User: The target is a lysozyme from Bacillota: MPILMPALCSFVYIVEYGDTLYSIARKFNTTVPIILHFNPNINPNIIYPGQAIFIAESPPEAIIYTVKQGDTLYSIARRYGTSVENLIKFNYLATPELIYVGQQLVVTASLR

The starting design is a 79-residue minibinder: SDDDNLSDEELVQKMAKIAIKFAKEVRKKGMTKKEFEKQKGKYKKRYSKVFNILEKRGYKIILKLAKEKNGLLVEINKQ

Computed backbone of the complex, before any changes:
């Protein structure tokens, strides 16, 4: 049975001195938009040491892809052997037709 | 509002808010196993509706101390 859906592995992370949302996203193989999706009450511009943030960790095989000019979810999915549906689900995209250059997406390869 | 009408995603977002409150309380009290189990029971009882709905939908929810992640592990896995 192919595993096309991520296991939702999550935890509460306590912000440390020097953290940004970007460094936290990198540390846990996720993206800032996904962090904000699960933490709608945080101020994306200001985080503080001791602040608790819910982190939805990506599958270990996932990579972080940066959207380039001319990309669509379809072209990205085809390149990485996954589906548009998986890209939407793994990234919690509310408006999947509106991806932008520089946007970071969690991408997993489809299993055979 | 009736939590039974929420999507799985919306319920996980509610669980995220619950997990943040739980972790703050446990951290404030020193992250001991005794305090963790006390707070786990309290939070499972207080928010039992969200836990029960997700479990009925096939999710397994596991709450653990996770010193290696400087926090608390909250696993939400669809079986």
């Amino acid at each position: 049975m192919p595993i096309l859906m991520p296991a939702l592995c999550s935890f509460v992370y306590i912000v440390e001195y020097g953290d940004t949302l970007y460094s936290i996203a990198r540390k846990f193989n996720t993206t800032v938009p996904i962090i904000l999706h699960f933490n709608p009450n945080i101020n994306p511009n200001i985080i503080y040491p001791g602040q608790a943030i819910f982190i939805a960790e990506s599958p270990p095989e996932a990579i972080i892809y940066t959207v380039k000019q001319g990309d669509t979810l379809y072209s990205i999915a085809r390149r990485y052997g996954t589906s548009v549906e998986n890209l939407i689900k793994f990234n919690y995209l509310a408006t999947p037709e509106l991806i932008y250059v520089g946007q970071q997406l969690v991408v997993t390869a489809s299993l055979r | 509002s009736d939590d039974d009408n929420l999507s799985d995603e919306e319920l996980v977002q509610k669980m995220a808010k619950i997990a943040i409150k739980f972790a703050k309380e446990v951290r404030k009290k020193g992250m001991t196993k005794k305090e963790f189990e006390k707070q786990k029971g309290k939070y499972k009882k207080r928010y039992s509706k969200v836990f029960n709905i997700l479990e009925k939908r096939g999710y397994k929810i596991i709450l653990k101390l996770a010193k290696e992640k400087n926090g608390l592990l909250v696993e939400i896995n669809k079986q």

Where do they meet?

Advisor: The binder's second strand pairs with a target strand, with binder Leu72, Val74 and Ile76 making backbone hydrogen bonds to target Val12, Ser10 and Leu8. Its first helix covers a largely hydrophobic patch around target Phe38 and Phe54 and hydrogen-bonds to target His37. A binder loop reaches target Phe11, Ile14 and Glu57. All structures and changes in binding described here are computed, with no laboratory measurement behind them.

User: What happens on changing the binder's glutamate 9 to aspartate, alanine 66 to arginine and isoleucine 76 to leucine?

Advisor: The calculation strongly favors this mutant, which becomes the working design, the basis for comparison. Binder Asp9 keeps the hydrogen bond to target His37 and the contact with target Tyr92, and now also rests against the histidine. Binder Leu76 adds packing against target Leu8 to the existing backbone bond, while loop position 66 stays out of steady contact. A closer fit at 9 and 76 may explain the gain, though no substitution is isolated.

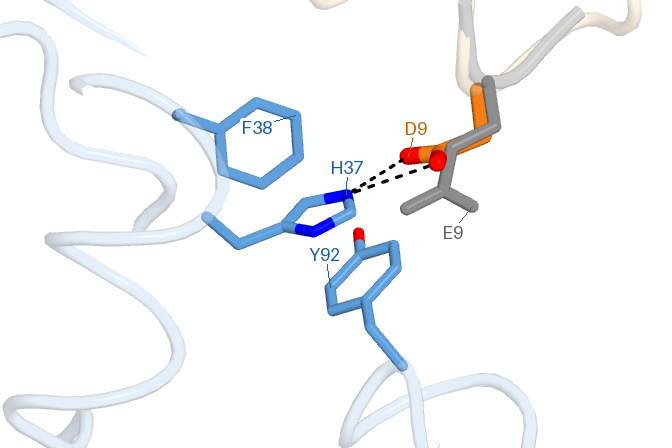
Glutamate 9 to aspartate near target His37, Phe38 and Tyr92, with the old side chain gray, the new one orange and target residues blue. The close-ups each come from a single predicted structure, whose polar contacts are dashed; the description keeps to bonds found in a majority of the models.

User: And alanine 16 to lysine, lysine 69 to arginine and leucine 73 to valine?

Advisor: These are strongly disfavored. Binder Lys16 reaches target Leu8 as well as Phe54. Binder Arg69 keeps the salt bridge to target Glu57 but leaves target Phe11, which binder Val73 now contacts. The binder shifts, and its Asp9 loses target His37 and Tyr92. A long, charged side chain at 16 may fit the hydrophobic patch poorly.

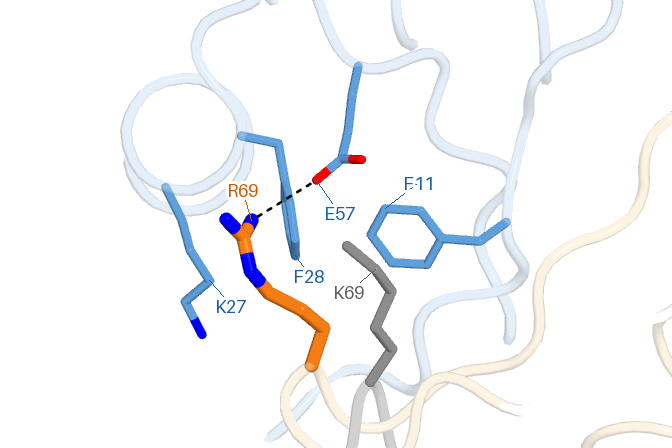
Lysine 69 to arginine beside target Phe11, Lys27, Phe28 and Glu57.

User: What about lysine 24 to alanine, arginine 27 to glutamate and lysine 78 to glutamine?

Advisor: The calculation disfavors them by a wide margin. Binder Ala24 no longer reaches target Ala52, binder Glu27 retains target Ile14, and position 78 has no steady partner either way. The binder moves, losing backbone bonds to target Val12 and Ser10. That unpairing may be the cost, but the local contacts do not explain why it happens.

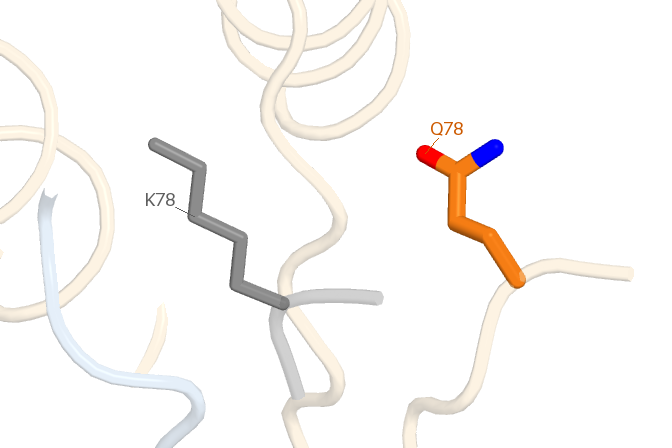
Lysine 78 to glutamine, with the old binder overlaid on the new pose and no target residue close enough to draw.

User: How do glutamine 13 to glutamate, alanine 16 to isoleucine and lysine 69 to arginine fare?

Advisor: They are heavily disfavored, and the binder cannot be placed reliably. In the working design, binder Gln13 hydrogen-bonds to target His37, including its backbone, and binder Ala16 sits against target Phe54. Glutamate lacks the amide's hydrogen-bond donor and isoleucine needs more room, so either might unsettle the helix.

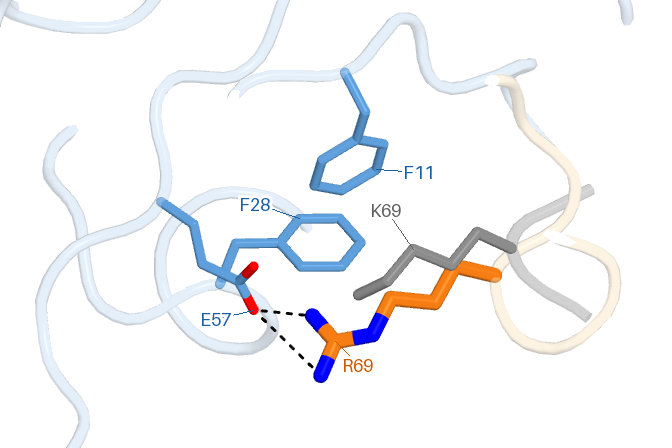
Lysine 69 to arginine with target Phe11, Phe28 and Glu57.

User: What of valine 74 to glutamate, glutamate 75 to threonine and lysine 78 to phenylalanine?

Advisor: This mutant is strongly disfavored, with no dependable model of the complex. Binder Val74 normally pairs with target Ser10, whereas positions 75 and 78 make little or no contact. Valine suits a strand better than glutamate does, so the pairing may suffer.

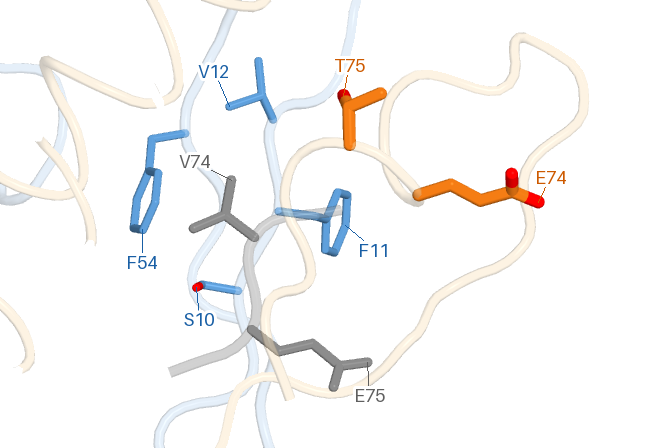
Valine 74 to glutamate and glutamate 75 to threonine, overlaid on the earlier pose near target Ser10, Phe11, Val12 and Phe54.

User: And lysine 29 to glutamine, lysine 44 to glutamate and lysine 69 to glycine?

Advisor: The calculation sharply disfavors them. Binder Gly69 gives up both the packing against target Phe11 and the salt bridge to target Glu57, although binder Arg66 moves onto that phenylalanine. Lysine's hydrocarbon stem and charged tip plausibly suit this spot. Helix positions 29 and 44 have no steady target contact, but their altered charge could also matter.

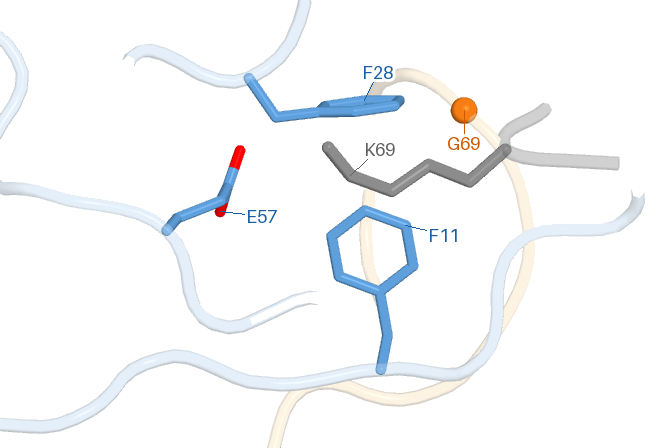
Lysine 69 to glycine near target Phe11, Phe28 and Glu57.

User: What comes of aspartate 9 to methionine, valine 12 to methionine and alanine 16 to methionine?

Advisor: They are strongly disfavored, leaving the binder's position uncertain. The original residues form a compact helix face against target His37, Leu8, Phe38 and Phe54. The methionines remove a hydrogen-bonding carboxylate and may overfill that space, even though they are hydrophobic.

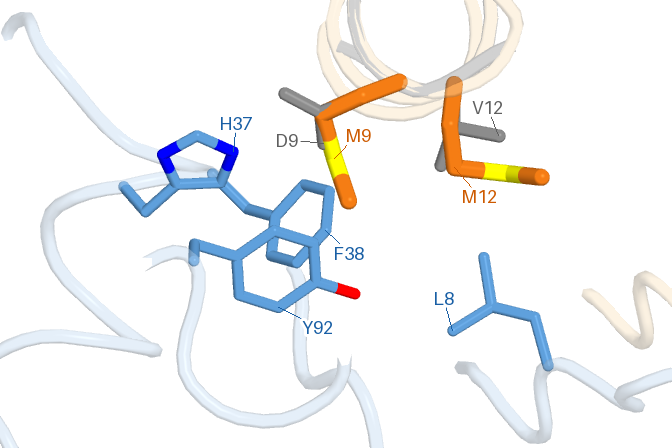
Aspartate 9 to methionine and valine 12 to methionine, overlaid on the earlier pose beside target Leu8, His37, Phe38 and Tyr92.

User: How about glutamine 13 to histidine, isoleucine 20 to serine and valine 74 to asparagine?

Advisor: The set is heavily disfavored, and no trustworthy arrangement emerges. In the working design these positions meet target His37, Phe54 and Ser10, respectively. Serine would cover an aromatic ring less well than isoleucine, and asparagine is a poor strand former, so both helix and strand may be affected.

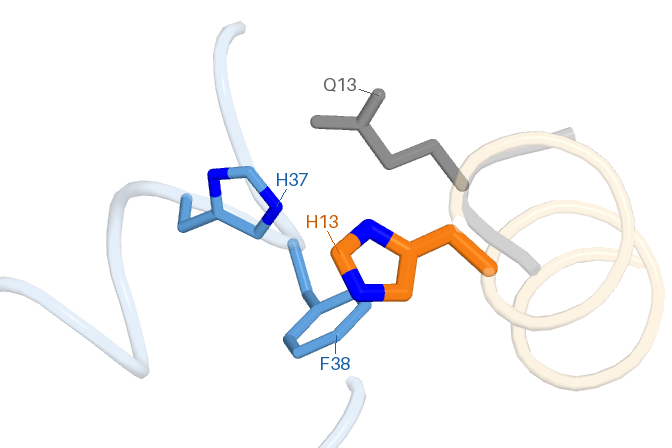
Glutamine 13 to histidine, overlaid on the earlier pose by target His37 and Phe38.

User: And glutamine 13 to lysine, lysine 49 to aspartate and valine 74 to tyrosine?

Advisor: The calculation strongly disfavors this mutant and cannot settle its placement. Binder Lys49 has no steady contact to lose. Lysine at 13 may not reproduce the amide's bonds to target His37, and tyrosine may crowd the pairing at target Ser10.

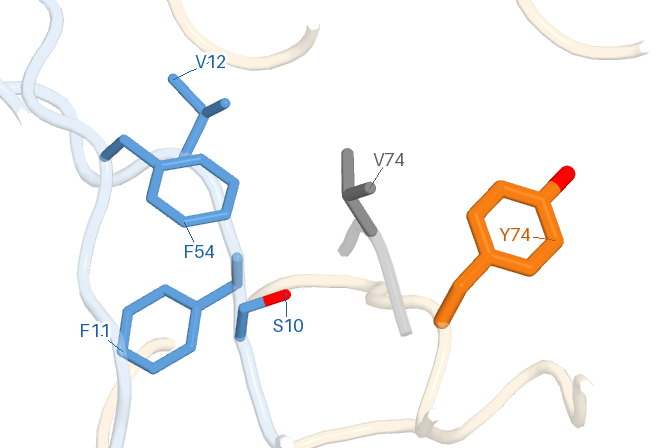
Valine 74 to tyrosine, overlaid on the earlier pose among target Ser10, Phe11, Val12 and Phe54.

User: What does lysine 78 to tyrosine do alone?

Advisor: It is disfavored. The lysine has no steady partner, whereas binder Tyr78 lies against target Met5, as binder Tyr59 now does too. These contacts do not explain the decline, and they show that added packing need not improve predicted binding.

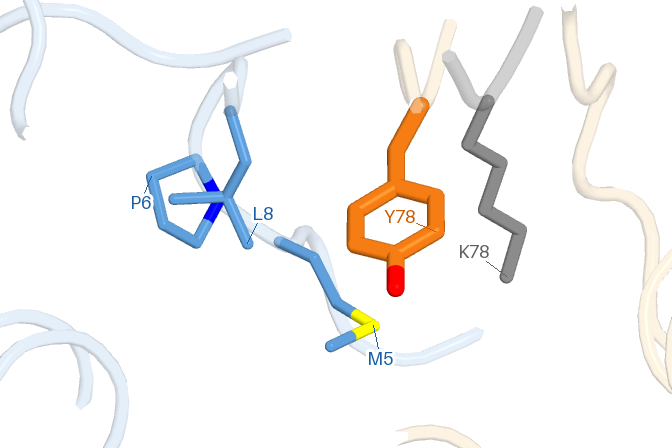
Lysine 78 to tyrosine near target Met5, Pro6 and Leu8.

User: And glycine 71 to tyrosine?

Advisor: This single substitution is strongly disfavored, with no reliable placement of the binder. Its Gly71 lies in the loop just before the pairing strand and only grazes target Val12 and Ile14. The loop probably needs glycine's small size or its unusual backbone freedom.

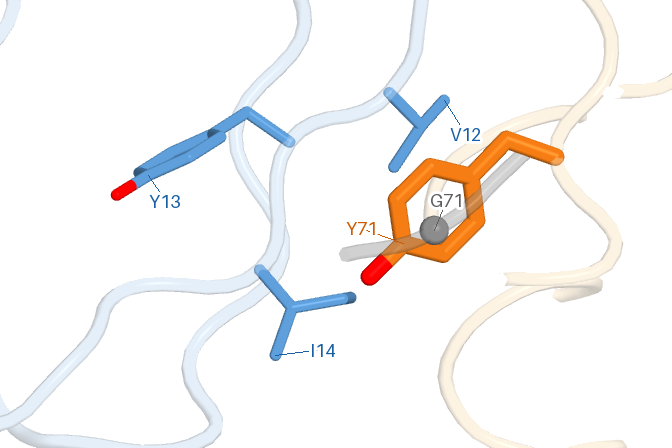
Glycine 71 to tyrosine, overlaid on the earlier pose beside target Val12, Tyr13 and Ile14.

User: What about the binder's valine 12 to leucine, glutamine 13 to lysine and valine 74 to tyrosine?

Advisor: They are disfavored by a large margin, and the new contacts are uncertain. Binder Lys13 and Tyr74 recur from an earlier disfavored mutant, which casts suspicion on disturbed bonding to target His37 and Ser10. The effect of binder Leu12 cannot be separated out.

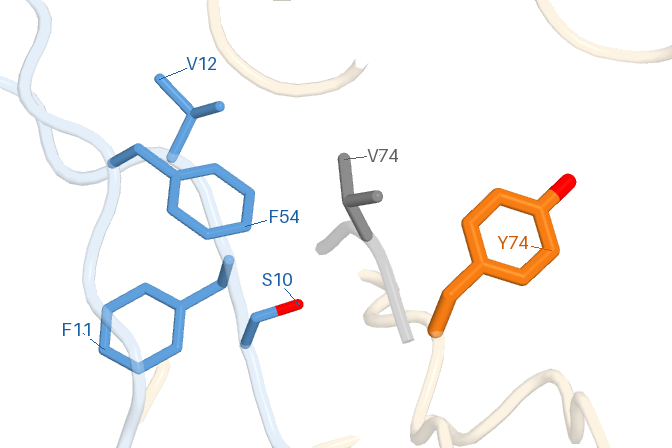
Valine 74 to tyrosine, superimposed on the earlier pose with target Ser10, Phe11, Val12 and Phe54.

User: How do alanine 23 to serine, leucine 72 to valine and asparagine 77 to tryptophan fare?

Advisor: The calculation heavily disfavors them and yields no convincing complex. Binder Ala23 normally touches target Val12, with which binder Leu72 pairs, while binder Asn77 just brushes target Ala7 and Leu8. Added polarity at 23 or branching near the backbone at 72 might spoil the fit around that valine.

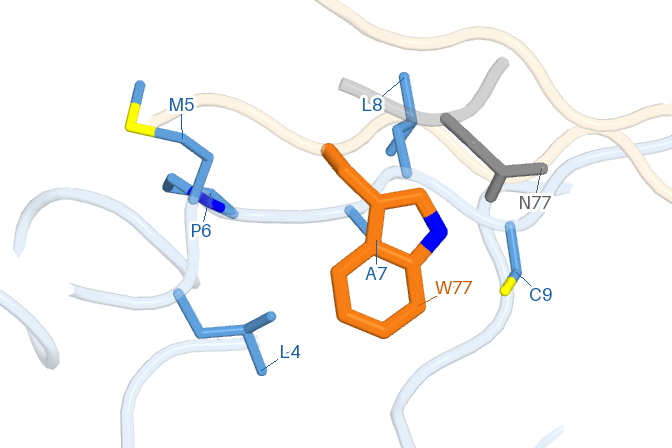
Asparagine 77 to tryptophan, overlaid on the earlier pose along target Leu4 through Cys9.

User: And aspartate 9 to tyrosine, glutamine 13 to histidine and asparagine 70 to valine?

Advisor: This mutant is strongly disfavored, and its pose is unresolved. It replaces both side chains that hydrogen-bond to target His37, along with binder Asn70, which bonds to the backbone of target Ile14. Losing these polar anchors is a plausible cause.

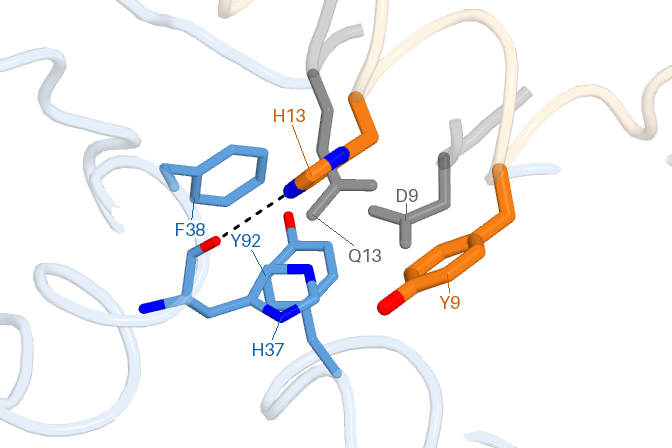
Glutamine 13 to histidine and aspartate 9 to tyrosine near target His37, Phe38 and Tyr92.

User: What does phenylalanine 22 to isoleucine do?

Advisor: The calculation favors it, and it joins the working design. Neither side chain steadily contacts the target. Elsewhere on the same helix, binder Ile20 gains target Ile53 while binder Val12 loses target Leu8. The benefit seems indirect, perhaps through how the helix is seated.

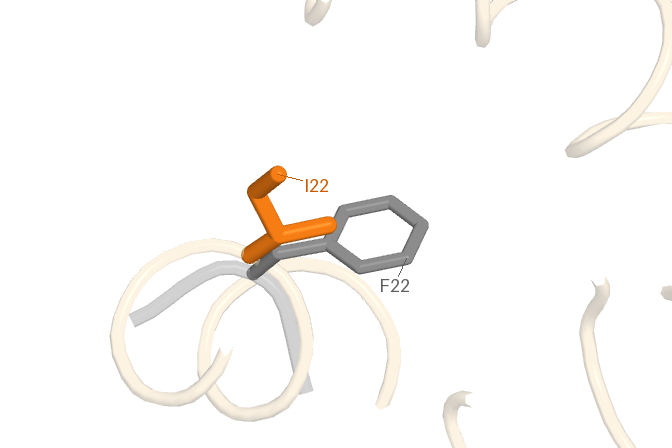
Phenylalanine 22 to isoleucine, with no target residue close enough to draw.

User: What about the binder's valine 12 to leucine, alanine 16 to serine and asparagine 77 to tyrosine?

Advisor: They are favored, and all three are carried forward. At binder position 12, leucine trades target Met5 and Phe38 for Leu8. Binder Ser16 keeps target Phe54 and adds packing against target Phe38, with a hydrogen bond to its backbone. Serine apparently supplies a polar partner while staying small enough to fit.

Binder Tyr77 rests on target Pro6, a common pairing of rings, where asparagine made only glancing contacts. Target Ala7 gains a backbone bond from binder Leu76 and packing from binder Tyr59, though binder Asp9 loses its packing against target His37. The credit belongs to the set.

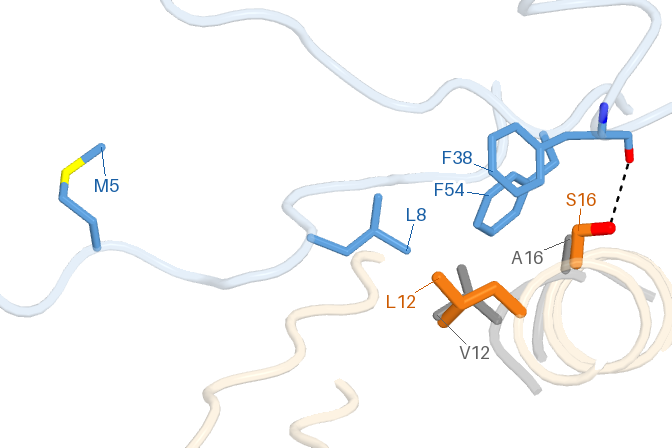
Alanine 16 to serine and valine 12 to leucine among target Met5, Leu8, Phe38 and Phe54.

User: And lysine 17 to isoleucine, arginine 27 to glutamine and leucine 72 to isoleucine?

Advisor: The calculation strongly disfavors them. Binder position 17 loses a faint contact with target Pro40, and binder Gln27 only skims target Ile14. Binder Ile72 keeps the backbone bond to target Val12 but loses the packing. Like valine, isoleucine branches near the backbone, which may suit position 72 poorly, though neither is tested alone.

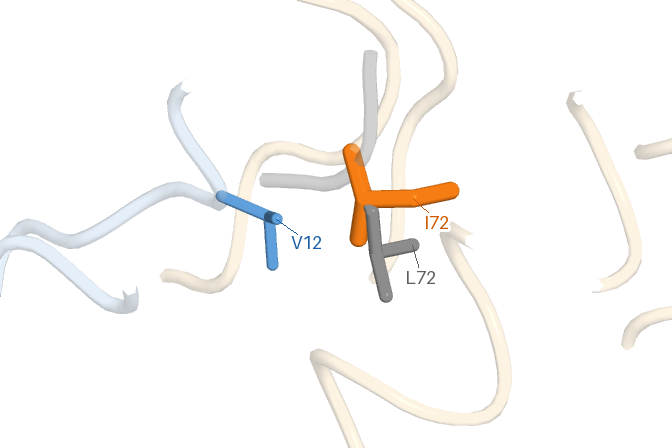
Leucine 72 to isoleucine beside target Val12.

User: How about lysine 24 to phenylalanine, arginine 27 to histidine and leucine 73 to glutamine?

Advisor: The calculation is about indifferent, so the working design stays. Binder positions 24 and 27 lose target Ala52 and Ile14, binder Gln73 remains a marginal contact, and binder Leu72 stops packing against target Val12. These contacts appear dispensable here, so their loss alone is a weak explanation for earlier declines.

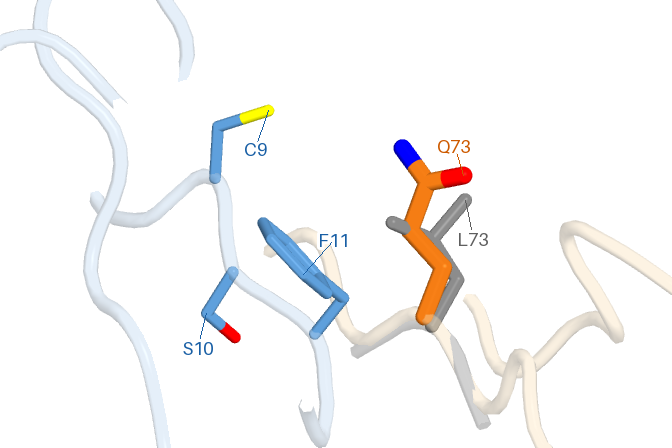
Leucine 73 to glutamine near target Cys9, Ser10 and Phe11.

User: What of leucine 12 to arginine, alanine 19 to leucine and leucine 76 to histidine?

Advisor: They are strongly disfavored. Binder Arg12 leaves target Leu8 for Phe38 and a hydrogen bond to target Tyr92, while binder Leu19 retains target Phe54. Binder His76 touches target Ala7 but loses the backbone bonds to target Ala7 and Leu8, and binder Tyr77 comes off target Pro6. Replacing the hydrophobic cover over target Leu8 with polar side chains may loosen this end of the strand.

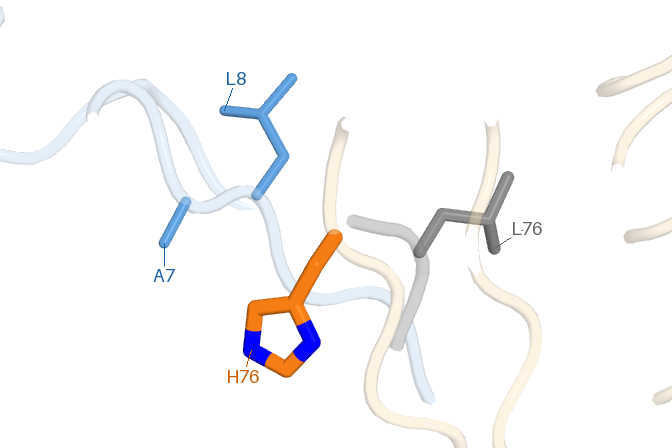
Leucine 76 to histidine by target Ala7 and Leu8, with the old binder overlaid on the new pose.

User: Which design is best overall?

Advisor: The calculation strongly favors this one over the start: SDDDNLSDDELLQKMSKIAIKIAKEVRKKGMTKKEFEKQKGKYKKRYSKVFNILEKRGYKIILKLRKEKNGLLVELYKQ

It carries the new binder residues Asp9, Leu12, Ser16, Ile22, Arg66, Leu76 and Tyr77, and its interface is confidently predicted.

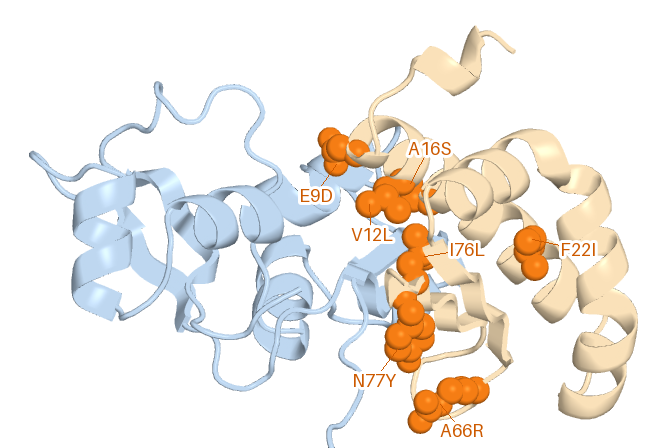
The whole final complex, with the target pale blue, the binder pale orange and side chains that differ from the start as orange spheres.

User: So what does this target want from a binder?

Advisor: The predictions favor a strand paired along target Ala7 to Val12, with hydrophobic binder Leu72, Val74 and Leu76, glycine at 71 leading in, and binder Tyr77 against target Pro6. Beside it they favor a helix offering binder Asp9 and Gln13 as hydrogen-bond partners for target His37, with leucine at 12 over target Leu8. Around target Phe54, they favor a small residue at binder position 16, alongside binder Ala19 and Ile20. In the loop, binder Lys69 lies against target Phe11.

They disfavor tyrosine at binder position 71 or 78. With less certainty, because the substitutions come in groups, they also disfavor bulk at 16, replacing Gln13 or Lys69, branching near the backbone at 72, and polar or aromatic residues at 74 and 76. Overall, they favor keeping the strand paired and the helix closely seated over simply adding contacts.